Side-chain swaps in a nanobody against CheY

The target is the chemotaxis protein CheY from Prochlorothrix hollandica, a member of the response regulator family. The binder is a nanobody (VHH). All binding outcomes here are inferred from predicted structures, and nothing was measured.

Target sequence: MTQTILVVDDQSHIRFLLEKVLEPLRREGVLVVTAVNGFDALKLAEILRPQLIFLDILLPKLDGFEVCRRIKQEQEMTDTYVAFVTAKGEEGDVEEGLAVGGDRYITKPFDPDAILKLALEVLHLSLSPMPEPPF

Starting nanobody: EVKLVESGGGLVQPGGSLRLSCAASGSLSDFLLIGWYRQTPGKQRDLVADIISNGETFYGDSVKGRFTISRDNTKNTVYLQMNSLKPEDTAVYYCYGMMRRGPQYWGQGTQVTVSS

Modelled complex:
Amino acid sequence: MTQTILVVDDQSHIRFLLEKVLEPLRREGVLVVTAVNGFDALKLAEILRPQLIFLDILLPKLDGFEVCRRIKQEQEMTDTYVAFVTAKGEEGDVEEGLAVGGDRYITKPFDPDAILKLALEVLHLSLSPMPEPPF
Amino acid sequence: EVKLVESGGGLVQPGGSLRLSCAASGSLSDFLLIGWYRQTPGKQRDLVADIISNGETFYGDSVKGRFTISRDNTKNTVYLQMNSLKPEDTAVYYCYGMMRRGPQYWGQGTQVTVSS
């Protein structure tokens, strides 16, 4: 069974960064899929049943809090790990994320090593030894 | 060692302009993203602008149309041109960079003060 990570952010540079940070997982057979708004995220979550979602809150059409709530509470996908990755970092924002069932809250800018470590832990993977980076 | 060094801050009147520079000790091509955050005391840092390795640029809502980020790969330097400055732009401006691996890289910060 192919494990899937869904990345949801309307900003192309954030999707670019997360895809690049998660690239080692693609080499391990993980499917990394992106969405640009909340409705597309819900559709892809239902179809793909991802193990991990990186979810921005500030999304067009349907915000990330409501996306998470629908996934966790209405669709009952309680075994899908939802990590918010967002510019919203105020205390009330974090509390709302937990209330709708979010599993982790990460404020932008994020730490690349922390993102990769979280993904490995959630998917129960370890990376093979890698050569030195080309850069 | 990777270092980011800001320059160009200072005091300016409302409506004025400043140009910030961020010099990288290595090649700019090593960064997936490089750009600017700003912070006022007691508040969270805000994205000002960034540029990713493919040249695409992004701006915070409060600065769109007034600020322009650019880079000069031959000088390993990223610039932030700040026009039509407002008192609300007063902050410490930090150069910030991200590579595929490693920590977040931050400069020491440079003060920009906009007051009449």

Residues are numbered sequentially along each chain, with no antibody scheme. The site on the target includes a helical stretch from S12 to P24, another bearing P112, D113 and L116, and loop residues Q11, A87 to E90 and K108 to D111.

In the starting model, the binder's CDR1 and CDR2 lie against target H13, F16, L17 and K20. CDR3 reaches from target K20 and E23 across to P109 through L116, and framework residues Y37, R45 and W106 gather around target P109. Each design is made from the working design, the best so far, and compared with it. Swaps always refer to binder residues.

Design 1. Following D50->T/Y96->W, the target is predicted to be bound far worse than by the starting nanobody. D50 in CDR2 only grazes target H13, while Y96 in CDR3 rests on target P109. The variant has no reliable pose, so its new contacts cannot be read. A larger ring may crowd the proline, or the lost carboxylate may matter, but the pair does not separate these ideas.

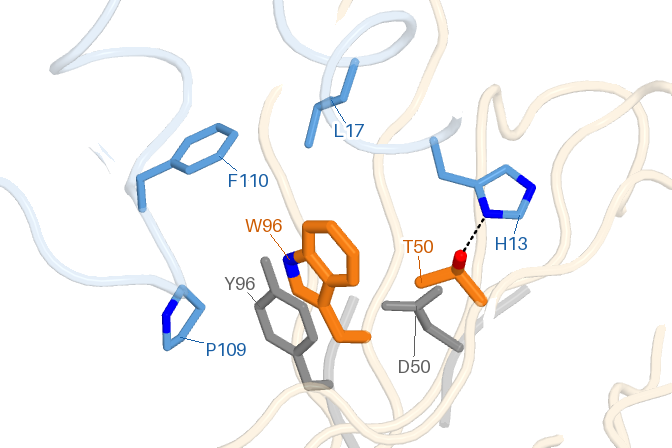
Y96->W and D50->T near target H13, L17, P109 and F110, with old side chains in gray, new ones in orange and target residues in blue. The close-ups each come from a single predicted structure, whose polar contacts are dashed; the text goes by what most predictions agree on, which may be fewer bonds.

Design 2. Predicted affinity for the D30->G/L33->I/I52->Q variant drops sharply, and its placement on the target is uncertain. D30 has no lasting contact to lose, but L33 lies against target L17, and I52 against target H13 and F16. Moving the branch point of one hydrophobic side chain and making the other longer and polar could each disturb the fit to this helix. The starting nanobody remains the working design.

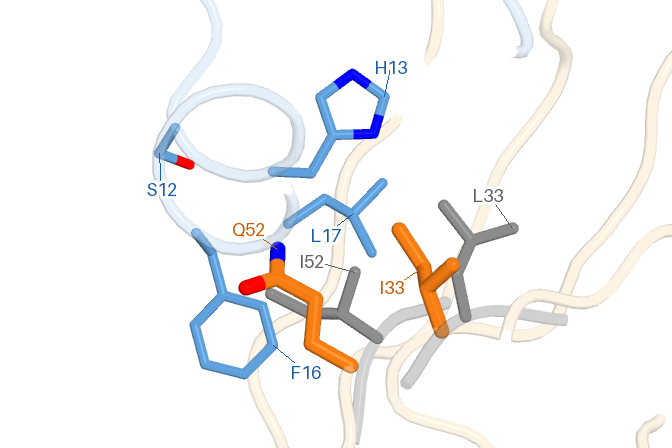
I52->Q and L33->I beside target S12, H13, F16 and L17.

Design 3. With I52->T/F58->Y in place, the binder is predicted to outperform the working design. The smaller T52 keeps the contacts with target H13 and F16. Y58 still leans on H13 and now also touches and hydrogen-bonds to target Q11, as its added hydroxyl would allow. Elsewhere, binder N54 meets target F16, M98 meets P109, and G102 gains a backbone-to-backbone hydrogen bond with D113, while Q44 leaves G89. The Q11 bond is a plausible source of the gain, though neither swap is isolated. Both are carried forward.

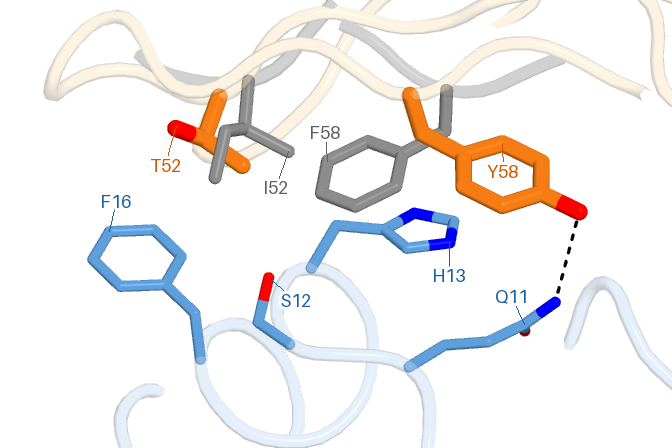
F58->Y and I52->T with target Q11, S12, H13 and F16.

Design 4. The L32->N/Y58->W variant shows greatly reduced predicted binding and finds no dependable pose. L32 in CDR1 lies on target L17 and K20, whose long aliphatic stem can serve as a greasy surface. Asparagine is probably a poor partner for that patch. Tryptophan, meanwhile, adds bulk at 58 and removes the hydroxyl available to target Q11. Either could be responsible, and neither is kept.

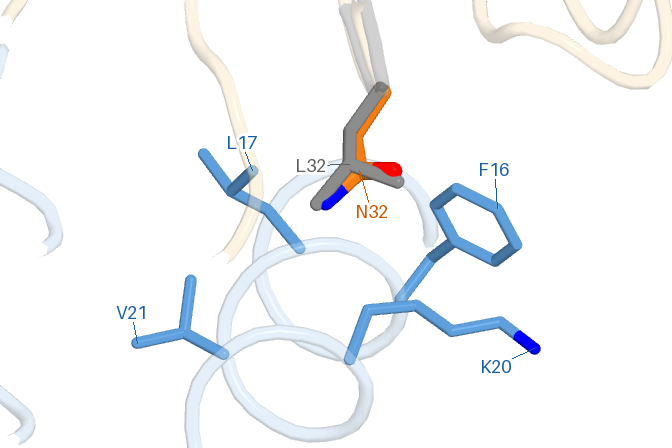
L32->N, overlaid on the earlier design's pose, with target F16, L17, K20 and V21.

Design 5. Following D50->G, the target is expected to be bound much more weakly than by the working design. In that design, D50 sits against target H13 and hydrogen-bonds to it. With glycine, no convincing complex emerges. This single swap shows that the aspartate matters in the models, probably as a partner for the histidine ring, although glycine could also loosen the CDR2 backbone. D50 stays.

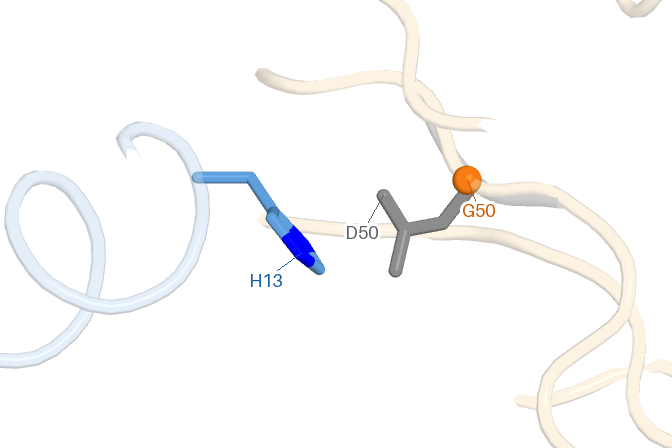
D50->G, placed on the earlier design's pose, next to target H13.

Design 6. Predicted affinity for the L33->I/G102->F variant falls steeply, with no trustworthy pose. In the working design, L33 touches target H13, and G102 in CDR3 hydrogen-bonds through its backbone to target D113. Such a close approach may leave no room for a phenyl ring. However, L33->I was also part of design 2, so it remains a suspect too. Both swaps are dropped.

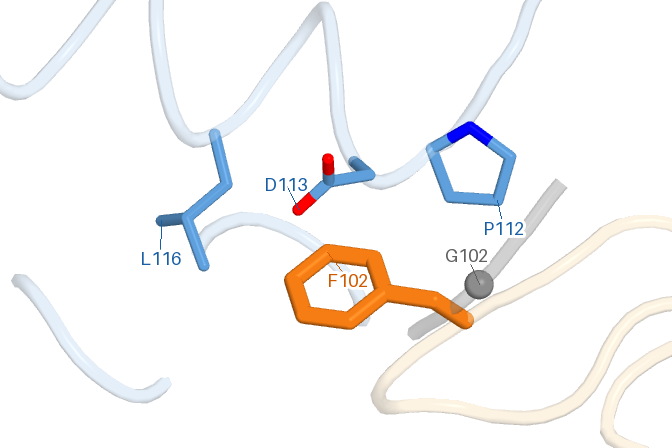
G102->F near target P112, D113 and L116.

Design 7. With D30->S/M99->K in place, the binder is computed to bind better than the working design. Position 30 in CDR1 makes no persistent contact before or after, and position 99 in CDR3 only brushes target P112 as either residue. The contacts do not explain the gain. The pair makes the binder more positive, which might suit nearby target acids such as D111 and D113, but that is conjecture. Both swaps join the working design.

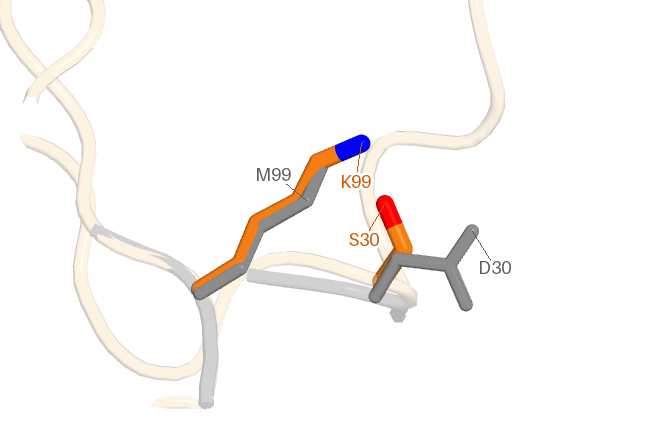
M99->K and D30->S, with no target residue close enough to be drawn.

Design 8. The D50->H/T52->I variant shows much weaker predicted binding. H50 still touches and hydrogen-bonds to target H13, and the restored I52 still meets H13 and F16. The losses are among their neighbors: binder N54 leaves target F16, E56 loses its hydrogen bond to S12, and Y58 loses its bond to Q11. Binder Q104 gains a contact with target D111. The bulkier pair may shift CDR2, suggesting that a bond to H13 is not enough if the rest of the loop sits poorly. D50 and T52 stay.

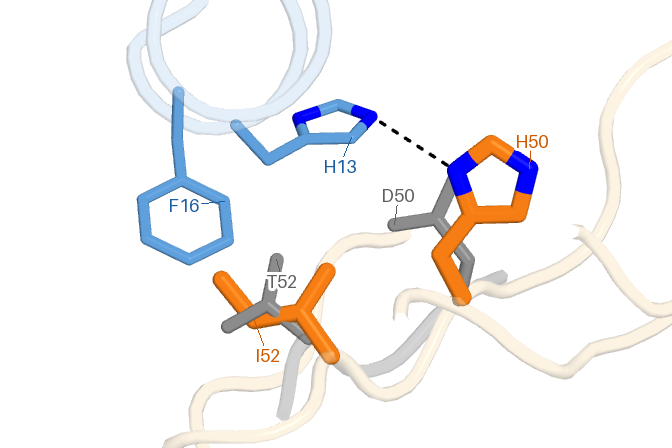
T52->I and D50->H against target H13 and F16.

Design 9. Following E56->N/K99->Y, predicted binding is far poorer than for the working design, and the binder's position is unresolved. E56 in CDR2 hydrogen-bonds to target S12, and the shorter, neutral asparagine may not reach it. K99 is only at the fringe of target P112, so its contacts say little about the effect of tyrosine. The cause stays open, and the working design is unchanged.

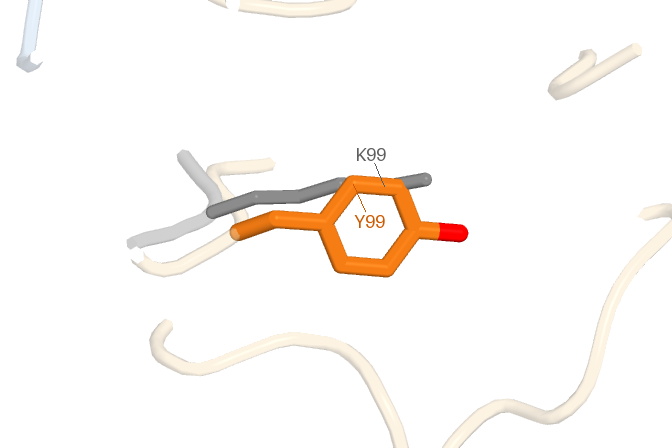
K99->Y, with no target residue near enough to appear.

Design 10. Predicted affinity for the R100->K variant stays about the same. R100 in CDR3 forms a salt bridge with target E23 and hydrogen-bonds to the backbone of target K20, while sitting near that lysine's positive charge. K100 keeps the salt bridge, trades the hydrogen bond for packing against K20, and comes near the positive target R27 instead. Each basic residue seems to meet a mix of attraction and repulsion here. R100 is retained.

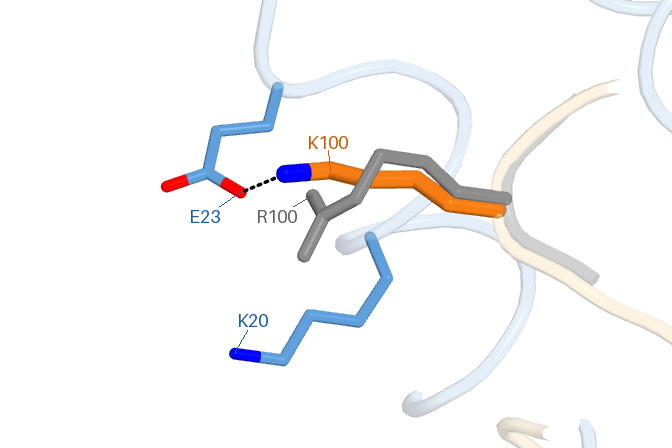
R100->K beside target K20 and E23.

Design 11. With S53->D/Y58->T in place, the binder is predicted to fall far short of the working design. Position 53 in CDR2 just skims target F16 as either residue. T58 touches and hydrogen-bonds to target H13 but no longer reaches Q11, and binder N54 loses F16. Losing the tyrosine's reach and ring surface is a likely cost, though a new charge near F16 could contribute. Neither swap is kept.

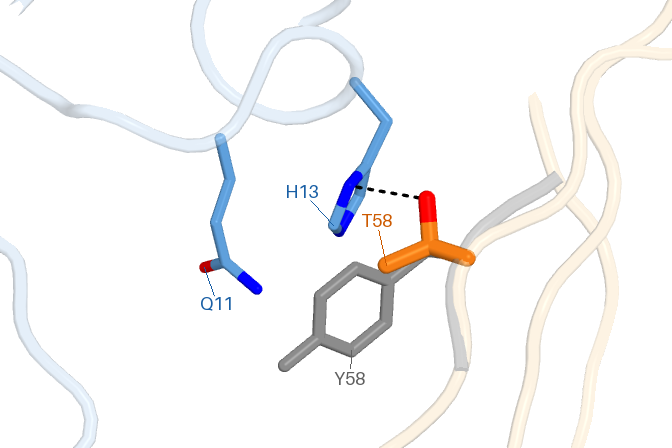
Y58->T with target Q11 and H13.

Design 12. The Q104->V variant shows improved predicted binding. Q104 in CDR3 lies against target P109 and F110 and hydrogen-bonds to their backbone, whereas V104 keeps only the packing with P109. The gain belongs to this swap alone, yet the lost contacts do not account for it. A compact hydrophobic side chain may suit the proline better than a flexible amide that must give up its water to bind. V104 is carried forward.

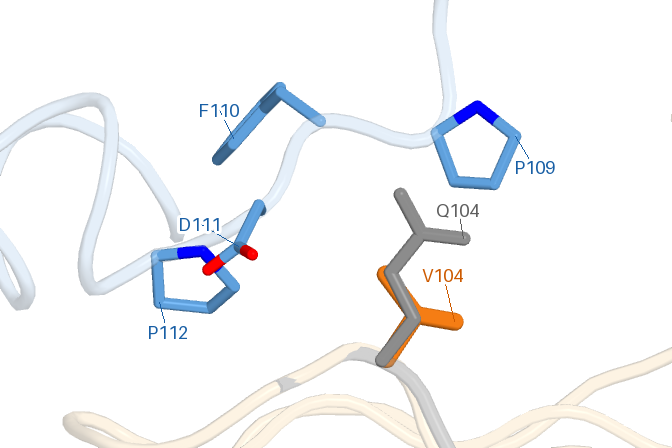
Q104->V near target P109, F110, D111 and P112.

Design 13. Following L32->K/Y96->S, the target is predicted to be bound far less well than by the working design, with no settled pose. L32 now covers target F16, L17 and K20, so lysine would bring a charge onto a hydrophobic patch and close to another lysine. Serine at 96 removes most of the surface offered to target P109. Both are plausible penalties, and both swaps are discarded.

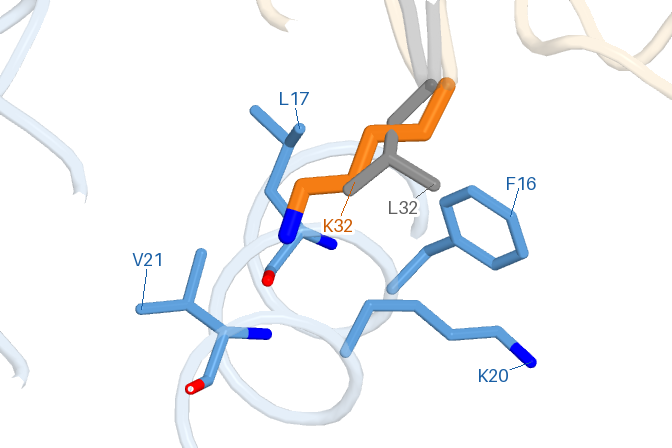
L32->K, superposed on the earlier design's pose, with target F16, L17, K20 and V21.

Design 14. Predicted affinity for the Y96->V/R100->Q/P103->N variant goes up. V96 still rests on target P109, so an aromatic ring is not required there. Q100 keeps the hydrogen bond to the target K20 backbone, shedding both the repulsion from K20 and the salt bridge to E23. N103 settles against target D111, where proline only skirted D111 and P112. Binder M98 shifts from target F110 to P109, V104 picks up F110, G102 regains its backbone-to-backbone bond with D113, and L33 leaves H13. CDR3 appears to reseat as a whole, and no single swap can take the credit. All three enter the working design.

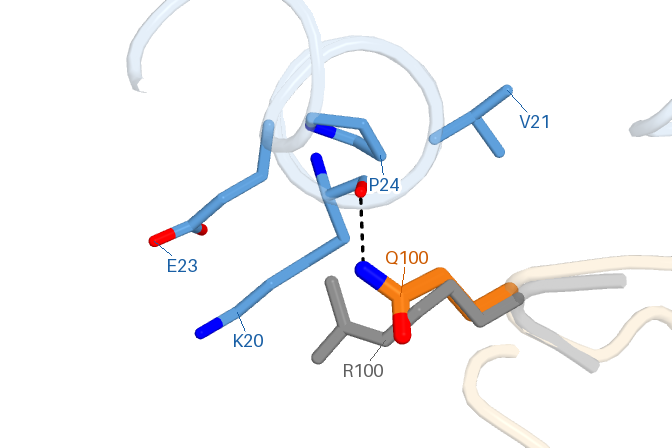
R100->Q with target K20, V21, E23 and P24.

Design 15. With L32->I/G102->F in place, the binder is expected to underperform the working design by a wide margin, and no reliable complex forms in the model. Isoleucine is hydrophobic, but its branching may fit target F16, L17 and K20 less well than leucine's. Phenylalanine again replaces the glycine whose backbone bonds to target D113. Its recurrence from design 6 with a different partner points toward position 102 without clearing I32. Neither is kept.

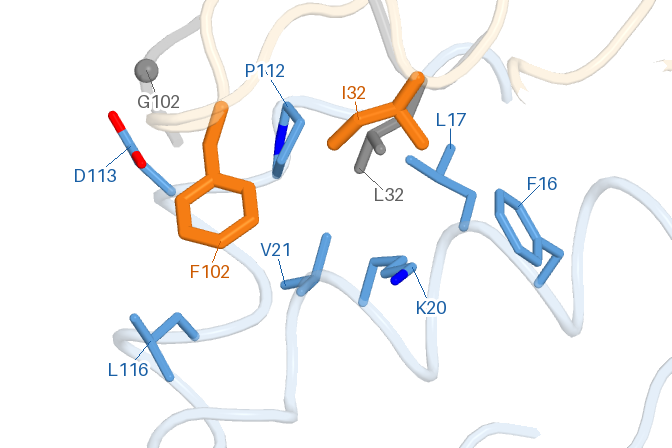
G102->F and L32->I among target F16, L17, K20, V21, P112, D113 and L116.

Design 16. The S53->T/G102->L variant shows a large loss of predicted binding and has no well-defined pose. S53 makes only glancing contact with target F16, while G102 holds its backbone against target D113. Leucine fares like phenylalanine, consistent with a need for little bulk or for a backbone shape that glycine adopts easily. An effect of T53 cannot be excluded, and both swaps are dropped.

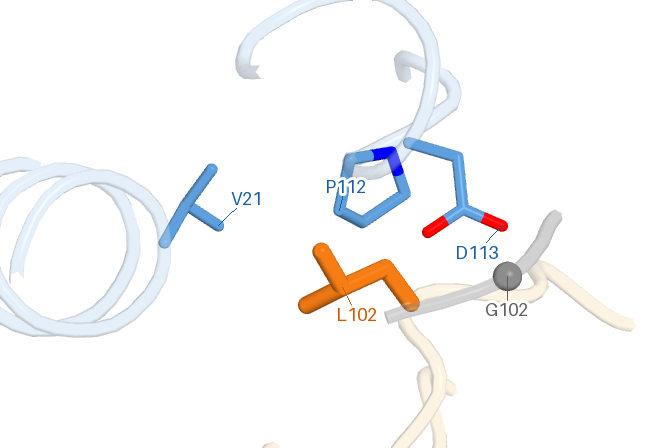
G102->L near target V21, P112 and D113.

The best design overall is design 14, which carries D30->S/I52->T/F58->Y/Y96->V/M99->K/R100->Q/P103->N/Q104->V. It is predicted to bind far better than the starting nanobody, and its interface is modelled with confidence.

Final nanobody: EVKLVESGGGLVQPGGSLRLSCAASGSLSSFLLIGWYRQTPGKQRDLVADITSNGETYYGDSVKGRFTISRDNTKNTVYLQMNSLKPEDTAVYYCVGMKQRGNVYWGQGTQVTVSS

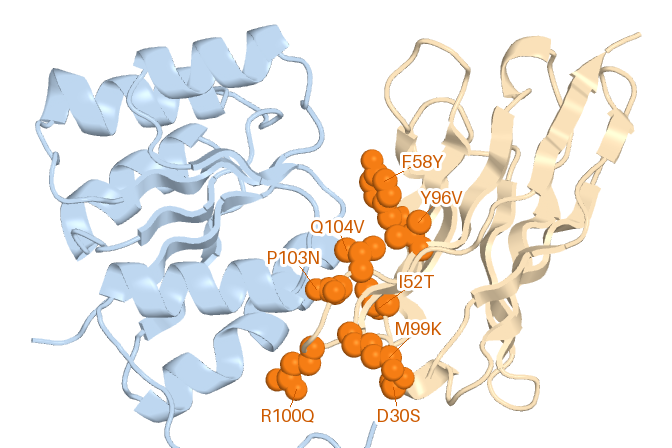
The whole final complex, with the target in pale blue, the binder in pale orange and side chains that differ from the start as orange spheres.

Around target Q11, S12, H13 and F16, the predictions favor a closely fitted, polar CDR2. Binder D50 hydrogen-bonds to H13, E56 to S12 and Y58 to Q11, while the small T52 and N54 lie against F16. Along the same helix, they favor leucine at binder position 32, covering target F16, L17 and K20, with M98 also reaching L17. At binder position 100, a neutral glutamine bonded to the K20 backbone serves in the best design, so the salt bridge to target E23 appears dispensable.

Around target P109, the predictions favor hydrophobic side chains: the compact binder V96 and V104, together with M98 and framework Y37 and W106. Next to these, binder N103 and the V104 backbone meet target D111, G102 presents its backbone to D113, and R101 forms a salt bridge with D113 while lying on L116. Framework Q44 adds contact with target G89 and E90.

The clearest swap to avoid is D50->G. The predictions also disfavor bulky residues at 102, replacements for L32, L33, S53, E56 or Y58, and tryptophan or serine at 96, though those were only tried alongside other swaps. Overall they favor polar partners near target H13, nonpolar cover for L17 and P109, and room for the binder's backbone to approach D113.